# Side-chain preferences of an antibody Fv against a response regulator receiver protein

The target is a response regulator receiver protein from Bacillota.

Target sequence: MKLSMEEISHENEEEVIVRCYDTQEKWVEAIRAVTAGEVSVSAFAGEKAYRLKLSDIYYFEIVDGCSFLYCEKSVFECRQKLYEFEELCRSSMLFRCSKSMILNADKIQYVRPSVSGRFEATLTNNEKVIISRQYGGELKRLLGV

Starting antibody Fv: VH: DVQLQESGPSLVKPSQTLSLTCSVTGDSISSDVWSWIRKFPGNRLEYMGFVYLQGFIKYNPSLKSRISITRDTSKNQYYLDLNSVTTEDTATYYCANTRYGYWGQGTLVTVSA VL: DIVLTQSPATLSVTPGNSVSLSCRASQSVDAFLHWYQQKSHESPRLLIKYADTLQSGIPSRFSGSGSGTDFTLSINSVETEDFGMYFCQQSYSSPRTFGGGTKLEIK

Computed backbone of the complex, before any changes:
Amino acid sequence: MKLSMEEISHENEEEVIVRCYDTQEKWVEAIRAVTAGEVSVSAFAGEKAYRLKLSDIYYFEIVDGCSFLYCEKSVFECRQKLYEFEELCRSSMLFRCSKSMILNADKIQYVRPSVSGRFEATLTNNEKVIISRQYGGELKRLLGV
Amino acid sequence: DVQLQESGPSLVKPSQTLSLTCSVTGDSISSDVWSWIRKFPGNRLEYMGFVYLQGFIKYNPSLKSRISITRDTSKNQYYLDLNSVTTEDTATYYCANTRYGYWGQGTLVTVSA
Amino acid sequence: DIVLTQSPATLSVTPGNSVSLSCRASQSVDAFLHWYQQKSHESPRLLIKYADTLQSGIPSRFSGSGSGTDFTLSINSVETEDFGMYFCQQSYSSPRTFGGGTKLEIK
Repeated sequence: MKLSMEEISHENEEEVIVRCYDTQEKWVEAIRAVTAGEVSVSAFAGEKAYRLKLSDIYYFEIVDGCSFLYCEKSVFECRQKLYEFEELCRSSMLFRCSKSMILNADKIQYVRPSVSGRFEATLTNNEKVIISRQYGGELKRLLGV
Repeated sequence: DVQLQESGPSLVKPSQTLSLTCSVTGDSISSDVWSWIRKFPGNRLEYMGFVYLQGFIKYNPSLKSRISITRDTSKNQYYLDLNSVTTEDTATYYCANTRYGYWGQGTLVTVSA
Repeated sequence: DIVLTQSPATLSVTPGNSVSLSCRASQSVDAFLHWYQQKSHESPRLLIKYADTLQSGIPSRFSGSGSGTDFTLSINSVETEDFGMYFCQQSYSSPRTFGGGTKLEIK
């Protein structure tokens, strides 16, 4: 495999060109991750469409077959199913905290134990959410506890 | 501690609008999800729609041209309007918060000439 | 719309025996399958959420299992208060849909 490198003037945009047999190979995915900007998702409020950065999302929730994204002050409809949104979040601080919810660990102010091995998380906007016992291991991993 | 109670007419004529009220105590309808569900003769249940945070509303597509769900947060009530009813709309109507399993008692509405 | 098919339509059982009620979805609903009981002249009562999560106040003789398309509600040692209608309901895809129900009756 050849590596070609070229210094360019500041007038031009930097780029990475990958010539490979399969764009789904692990080394290609690693380069995609390095060159990718912050991941975003489409969100909707009525007829208005938005692009939301994952870092601005507090949590994602399935409510009665519909997907919603919760931000600091606003709620948006999302067209991603739970499994699709979970896949989108794999390299992020968002984790599955219950059977219907994906929570952004960067938005947790503090956690406290609750009944039956559950945790109550208070978010930076003072909203409280429950982390089910089944998903407590991922919380501990992300928070380093 | 959360209680839901349906109210409205028990008899509606064909082509009229069926209008029901759900009164909620023990929680605020401005938070969480609040739904309408009906049970037809013969035990078939149909989810009609819901209202959610910030006024998001979703309807069952089979009813979308006829259904309206609204709310009044100052009265802690939400409403069902079903337009152009037929005898096939005869059912027991429930209001519910299905996230936590709270249901009203149900009200039978008969559509008959 | 996702169709939920419940079987059997009617299940006769002697109190003290155990039963299993089936719900099959026309396409995967992941674990977004819930179970309700409805007795005559009463509102539906939520028993199980998300296939296997027993709700507060529901006797431990009730349990749920399954994922994807095939789901089971089990009642271990049926009591006389358990007779009535049982519905499954999915919340995976809008609109939410219900199964046709299983009537549990005394043998």

All structures and binding effects described here are computed predictions, not experimental measurements.

## The heavy chain around target E61 and V63

The first design combines two swaps, H:Y52→F + H:R99→Q (H: and L: mark the binder's heavy and light chains, each numbered sequentially). In the starting Fv, H:Y52 hydrogen-bonds to target E61 and rests against target V63 and F68, while H:R99 forms a salt bridge with the same glutamate. In this model, the pair appears to leave the binder better at binding the target. H:F52 keeps both nonpolar contacts, and H:Q99 only grazes target E61 and V63. Elsewhere, L:D30 gains a salt bridge to target R96, and L:Y92 loses a backbone hydrogen bond to target K81. The bonds to target E61 may not repay the cost of removing water from the groups involved, though neither swap can be credited alone. This design becomes the template, the best so far and the one on which new swaps are made.

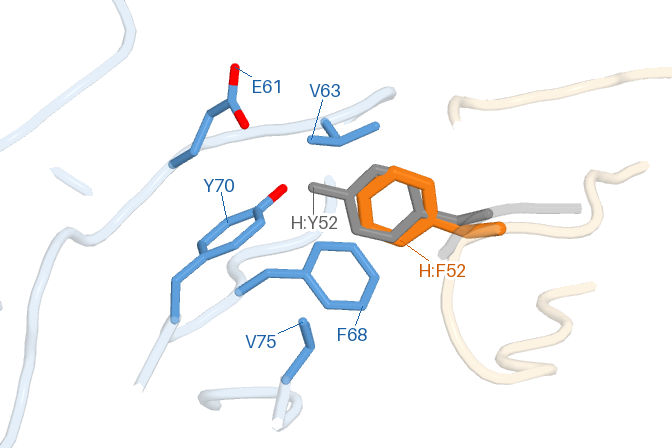
The H:Y52→F swap, with the old side chain in gray, the new one in orange, and target E61, V63, F68, Y70 and V75 in blue. These views use one predicted model apiece and draw its polar contacts as dashes; the text goes by what most predictions agree on, which may be fewer bonds.

H:V33→T replaces a methyl group with a hydroxyl in a CDR-H1 residue that lies against target V63. In silico, the variant's affinity is on par with that of the template. Threonine keeps the contact, probably because its branched shape closely matches that of valine. The template retains H:V33.

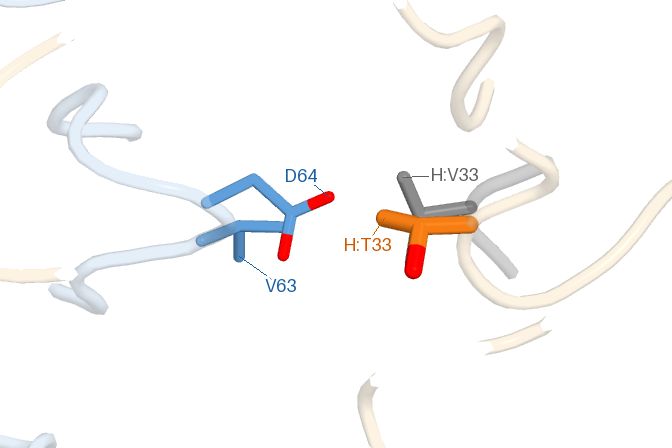
H:V33→T beside target V63 and D64.

## The light chain near target K99 and G65

L:F32→Y adds a hydroxyl to a CDR-L1 ring that touches target I62, L82, K99 and S100. Swap in this tyrosine and the Fv ends up a weaker predicted binder. L:Y32 hydrogen-bonds to the backbone of target K99 but gives up the ring's packing. L:T53 gains a hydrogen bond to target K99 and L:Y92 re-engages target K81, while the salt bridge from L:D30 to target R96 disappears. The new contacts seem a poor exchange for those lost.

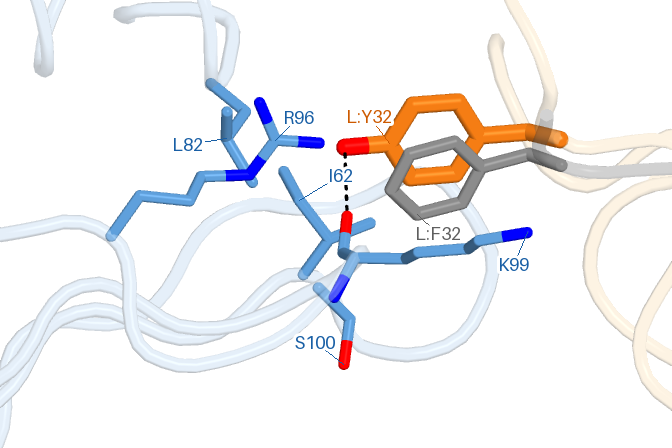
L:F32→Y among target I62, L82, R96, K99 and S100.

In CDR-L3, L:S91→R alters a residue whose backbone hydrogen-bonds to the backbone of target G65. In this model, the swap appears to leave the binder worse at binding the target. The backbone bond survives, and arginine adds no contact of its own. It plausibly brings bulk and charge to a site that offers no partner for either.

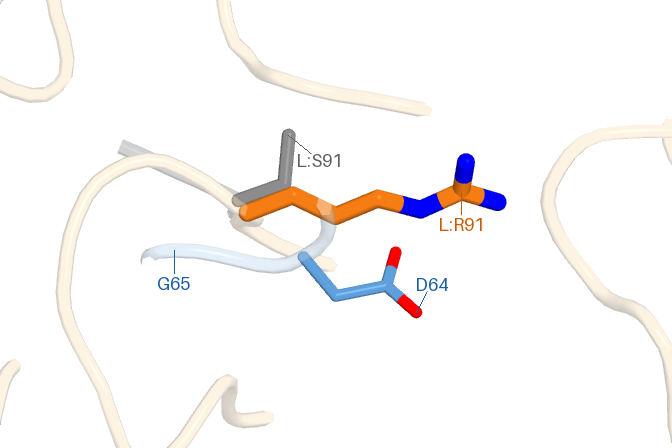
L:S91→R next to target D64 and G65.

## The nonpolar surfaces at target I62, V63 and F68

H:F52→L exchanges the CDR-H2 ring lying on target V63 and F68 for a branched aliphatic side chain. In silico, affinity declines sharply relative to the template. The variant cannot be placed reliably on the target, so there are no contacts to interpret, although the result suggests that the ring matters.

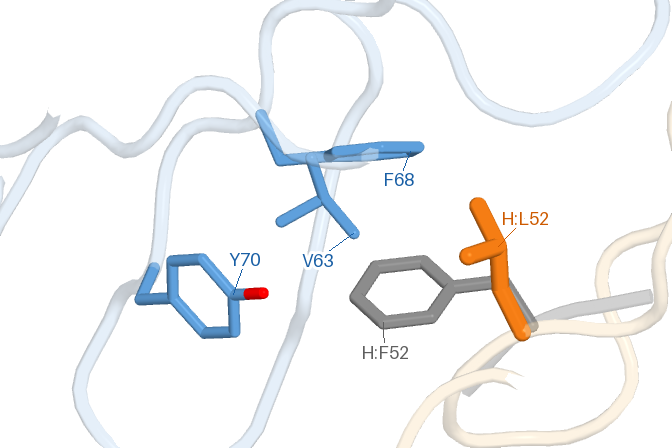
H:F52→L with target V63, F68 and Y70.

L:F32→L makes the same chemical change in the light chain, where the phenylalanine meets target I62, L82, K99 and S100. With leucine swapped in, the Fv ends up a far stronger predicted binder. L:L32 touches only target I62 and K99, and H:Q54 loses its hydrogen bond to the backbone of target K73, so the contacts alone do not explain the gain. One possibility is that a smaller nonpolar side chain settles here more easily than either aromatic ring. This design becomes the template.

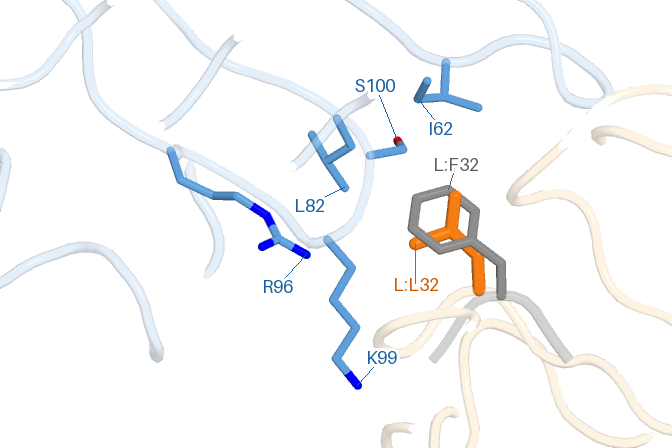
L:F32→L among target I62, L82, R96, K99 and S100.

The next design carries H:F52→M + L:T53→I. The phenylalanine covers target V63 and F68, whereas the threonine only brushes target K99. In this model, the pair appears to leave the binder much worse at binding the target. H:M52 keeps target F68 but loses V63, L:I53 remains peripheral, and a new hydrogen bond from H:S35 to target D64 does not compensate. Loss of the ring is the likelier cause, though the swaps are not separated.

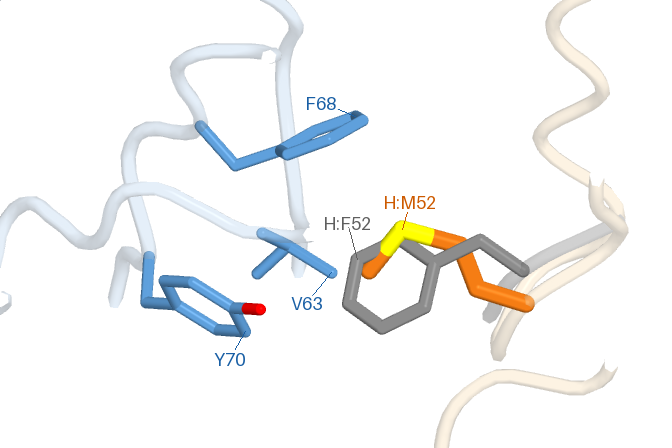
H:F52→M with target V63, F68 and Y70.

H:F50→Y adds a hydroxyl to another CDR-H2 ring, which sits against target D64, C66 and F68. The variant's computed affinity falls far below that of the template. No dependable bound arrangement emerges. The ring may be too closely enclosed to accept an extra polar group, but that remains conjecture.

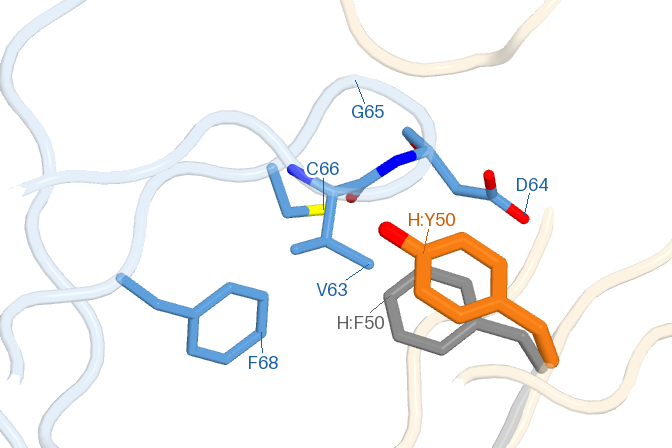
H:F50→Y laid onto the template's pose, with target V63, D64, G65, C66 and F68.

H:F52→L is now made on the template containing L:L32, again replacing the ring that contacts target V63 and F68. Swap in leucine here and the Fv ends up a much weaker predicted binder. H:L52 reaches target F68 but not V63, and H:S35 gains a hydrogen bond to target D64, just as in the methionine design. Because this swap stands alone, it supports the inference that the position needs a broad ring spanning both nonpolar residues.

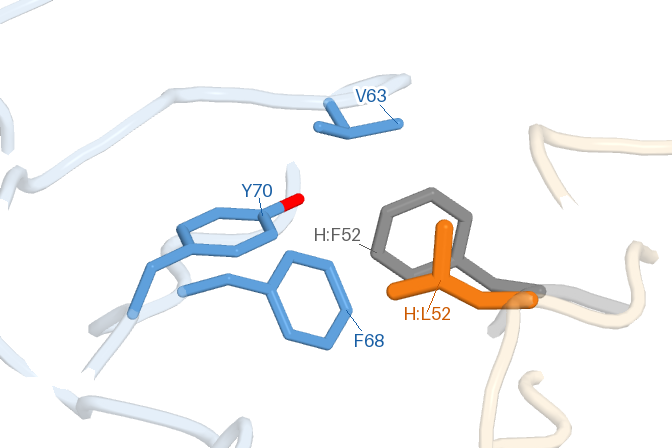
H:F52→L beside target V63, F68 and Y70.

## Target D64 and the surrounding contacts

L:L32→D + L:R96→S alters two light-chain loops. The leucine lies against target I62 and K99, and the binder's arginine both presses against target D64 and forms a salt bridge with it. In this model, the combination appears to leave the binder far worse at binding the target. L:D32 scarcely reaches target K99, and L:S96 scarcely reaches target D64. Despite some gains elsewhere, L:D30 loses its salt bridge to target R96, L:A31 its contact with target K99, and L:Y50 its hydrogen bond to target S100. Short polar side chains probably leave both sites underfilled, but the share of each swap is unknown.

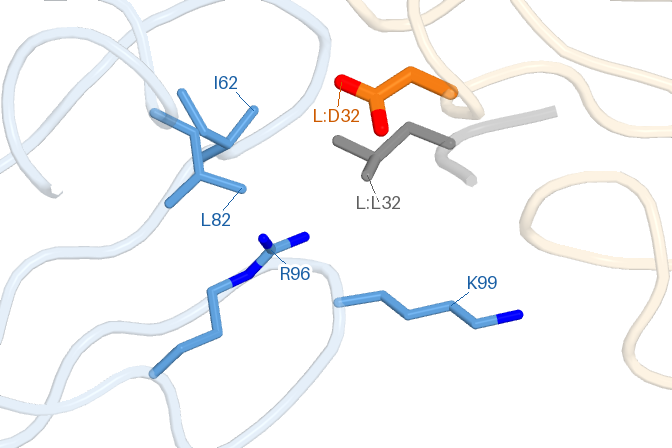
L:L32→D among target I62, L82, R96 and K99.

H:F52→Y + L:Y92→D restores the original tyrosine over target V63 and F68 and replaces a CDR-L3 ring that leans on target L82. In silico, affinity declines relative to the template. H:Y52 keeps its packing and adds contact with target Y70, including a hydrogen bond. L:D92 trades target L82 for a salt bridge to target K81. Either the desolvation of the hydroxyl or the lost nonpolar contact could outweigh these new polar bonds.

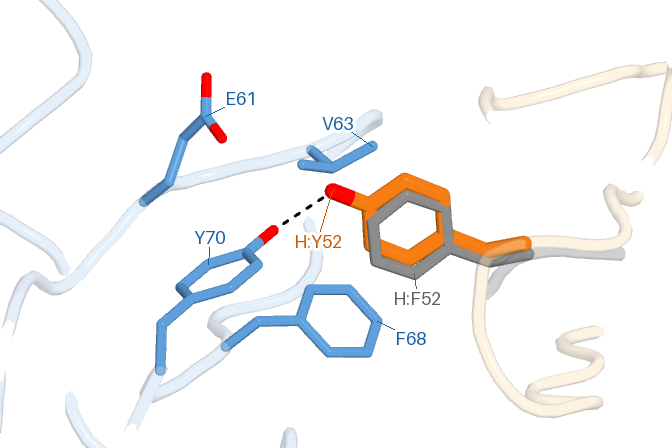
H:F52→Y with target E61, V63, F68 and Y70.

L:R96→M puts a long, neutral side chain in place of the arginine that touches target D64 and pairs with its charge. With methionine swapped in, the Fv ends up a stronger predicted binder. L:M96 still lies against target D64 without the salt bridge, and H:V33 now touches that aspartate too. Filling the space seems to matter more than matching the charge, a reading consistent with the earlier design containing serine here. The methionine variant becomes the template.

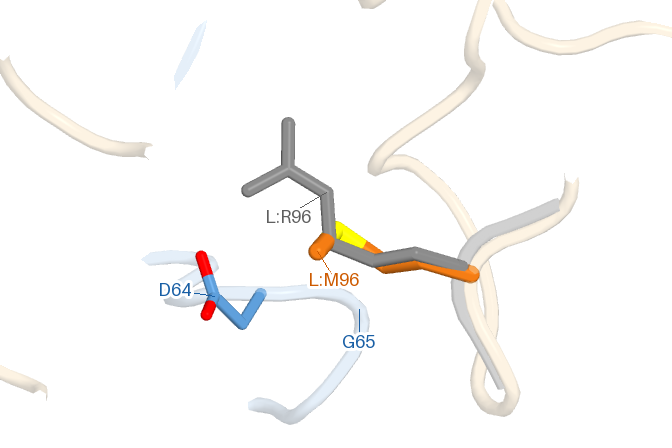
L:R96→M next to target D64 and G65.

## The loops facing target K99, V63 and V75

H:F52→L + L:Y50→L replaces two aromatic residues. H:F52 covers target V63 and F68, while L:Y50 lies along target K99 and S100, with a backbone hydrogen bond to the former and a side-chain one to the latter. In this model, the pair appears to leave the binder worse at binding the target. H:L52 again loses target V63, L:L50 holds target K99 but releases S100, and L:Y92 parts from target L82. The known cost of H:L52 could account for the decline, so the effect of L:L50 is unresolved.

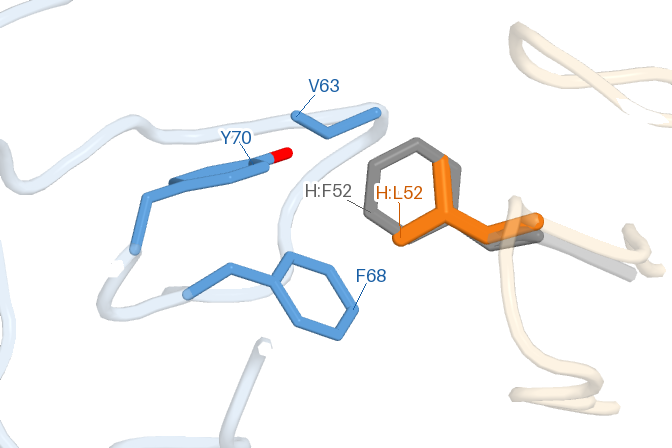
H:F52→L near target V63, F68 and Y70.

L:A31→N enlarges a small CDR-L1 residue that touches target K99. The variant's computed affinity drops below that of the template. Asparagine keeps the contact without adding a hydrogen bond to the target, and L:Y92 loses target L82. The larger polar group may shift the light chain while offering nothing in return.

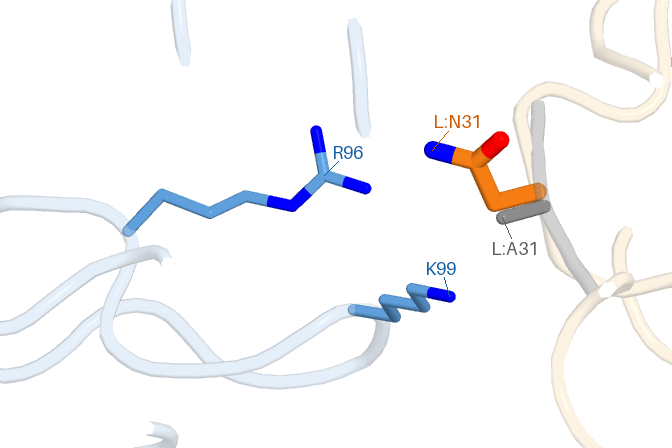
L:A31→N beside target R96 and K99.

H:V33→R + H:Q54→H changes a valine resting on target V63 and D64, together with a glutamine that touches target S74 and V75 and hydrogen-bonds to the latter's backbone. Swap in both and the Fv is predicted to bind about as well as the template. H:R33 preserves the packing and adds salt bridges to target E61 and D64, whereas H:H54 keeps only its packing against target V75. H:F50 and H:L53 also gain contacts, with target V63 and V75 respectively. Gains and losses may cancel, or both swaps may be nearly neutral. The template is unchanged.

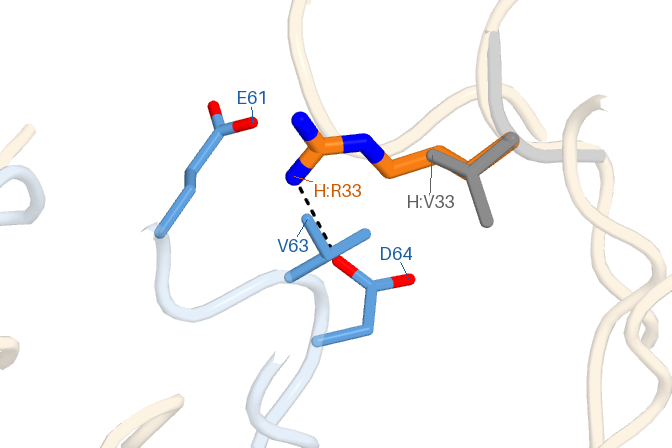
H:V33→R with target E61, V63 and D64.

## The interface as a whole

The best design overall carries H:Y52→F + H:R99→Q + L:F32→L + L:R96→M. It is predicted to bind far better than the starting Fv, and its interface is modelled with confidence.

Final design: VH: DVQLQESGPSLVKPSQTLSLTCSVTGDSISSDVWSWIRKFPGNRLEYMGFVFLQGFIKYNPSLKSRISITRDTSKNQYYLDLNSVTTEDTATYYCANTQYGYWGQGTLVTVSA VL: DIVLTQSPATLSVTPGNSVSLSCRASQSVDALLHWYQQKSHESPRLLIKYADTLQSGIPSRFSGSGSGTDFTLSINSVETEDFGMYFCQQSYSSPMTFGGGTKLEIK

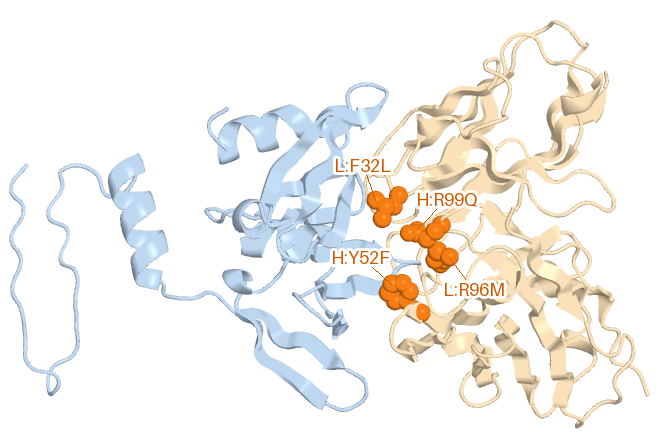
The final complex, with the target in pale blue, the binder in pale orange and the side chains that differ from the start as orange spheres.

The predictions favor a binder that covers target V63, C66, F68 and V75 with aromatic CDR-H2 residues. Phenylalanine is preferred at H:50 and H:52, and the untested H:F56 extends this patch. Target D64 is surrounded by hydrogen bonds from H:Y47 and H:T98 and by packing from residues that include H:V33 and L:M96. A long, neutral side chain suits L:96, while H:33 appears more tolerant.

Elsewhere on the light chain, the models prefer a medium-sized aliphatic residue at L:32 against target I62, and small residues at L:31 and L:91. The best design also retains L:Y50 and L:D52 at target K99, L:Y92 at target L82 and L:D30 at target R96, although their individual contributions are not isolated.

The predictions argue against aliphatic replacements at H:52, tyrosine at H:50 or L:32, and larger polar side chains at L:31 or L:91. Added salt bridges and hydrogen bonds bring no dependable computed gain against this target, which appears to favor well-fitted nonpolar side chains.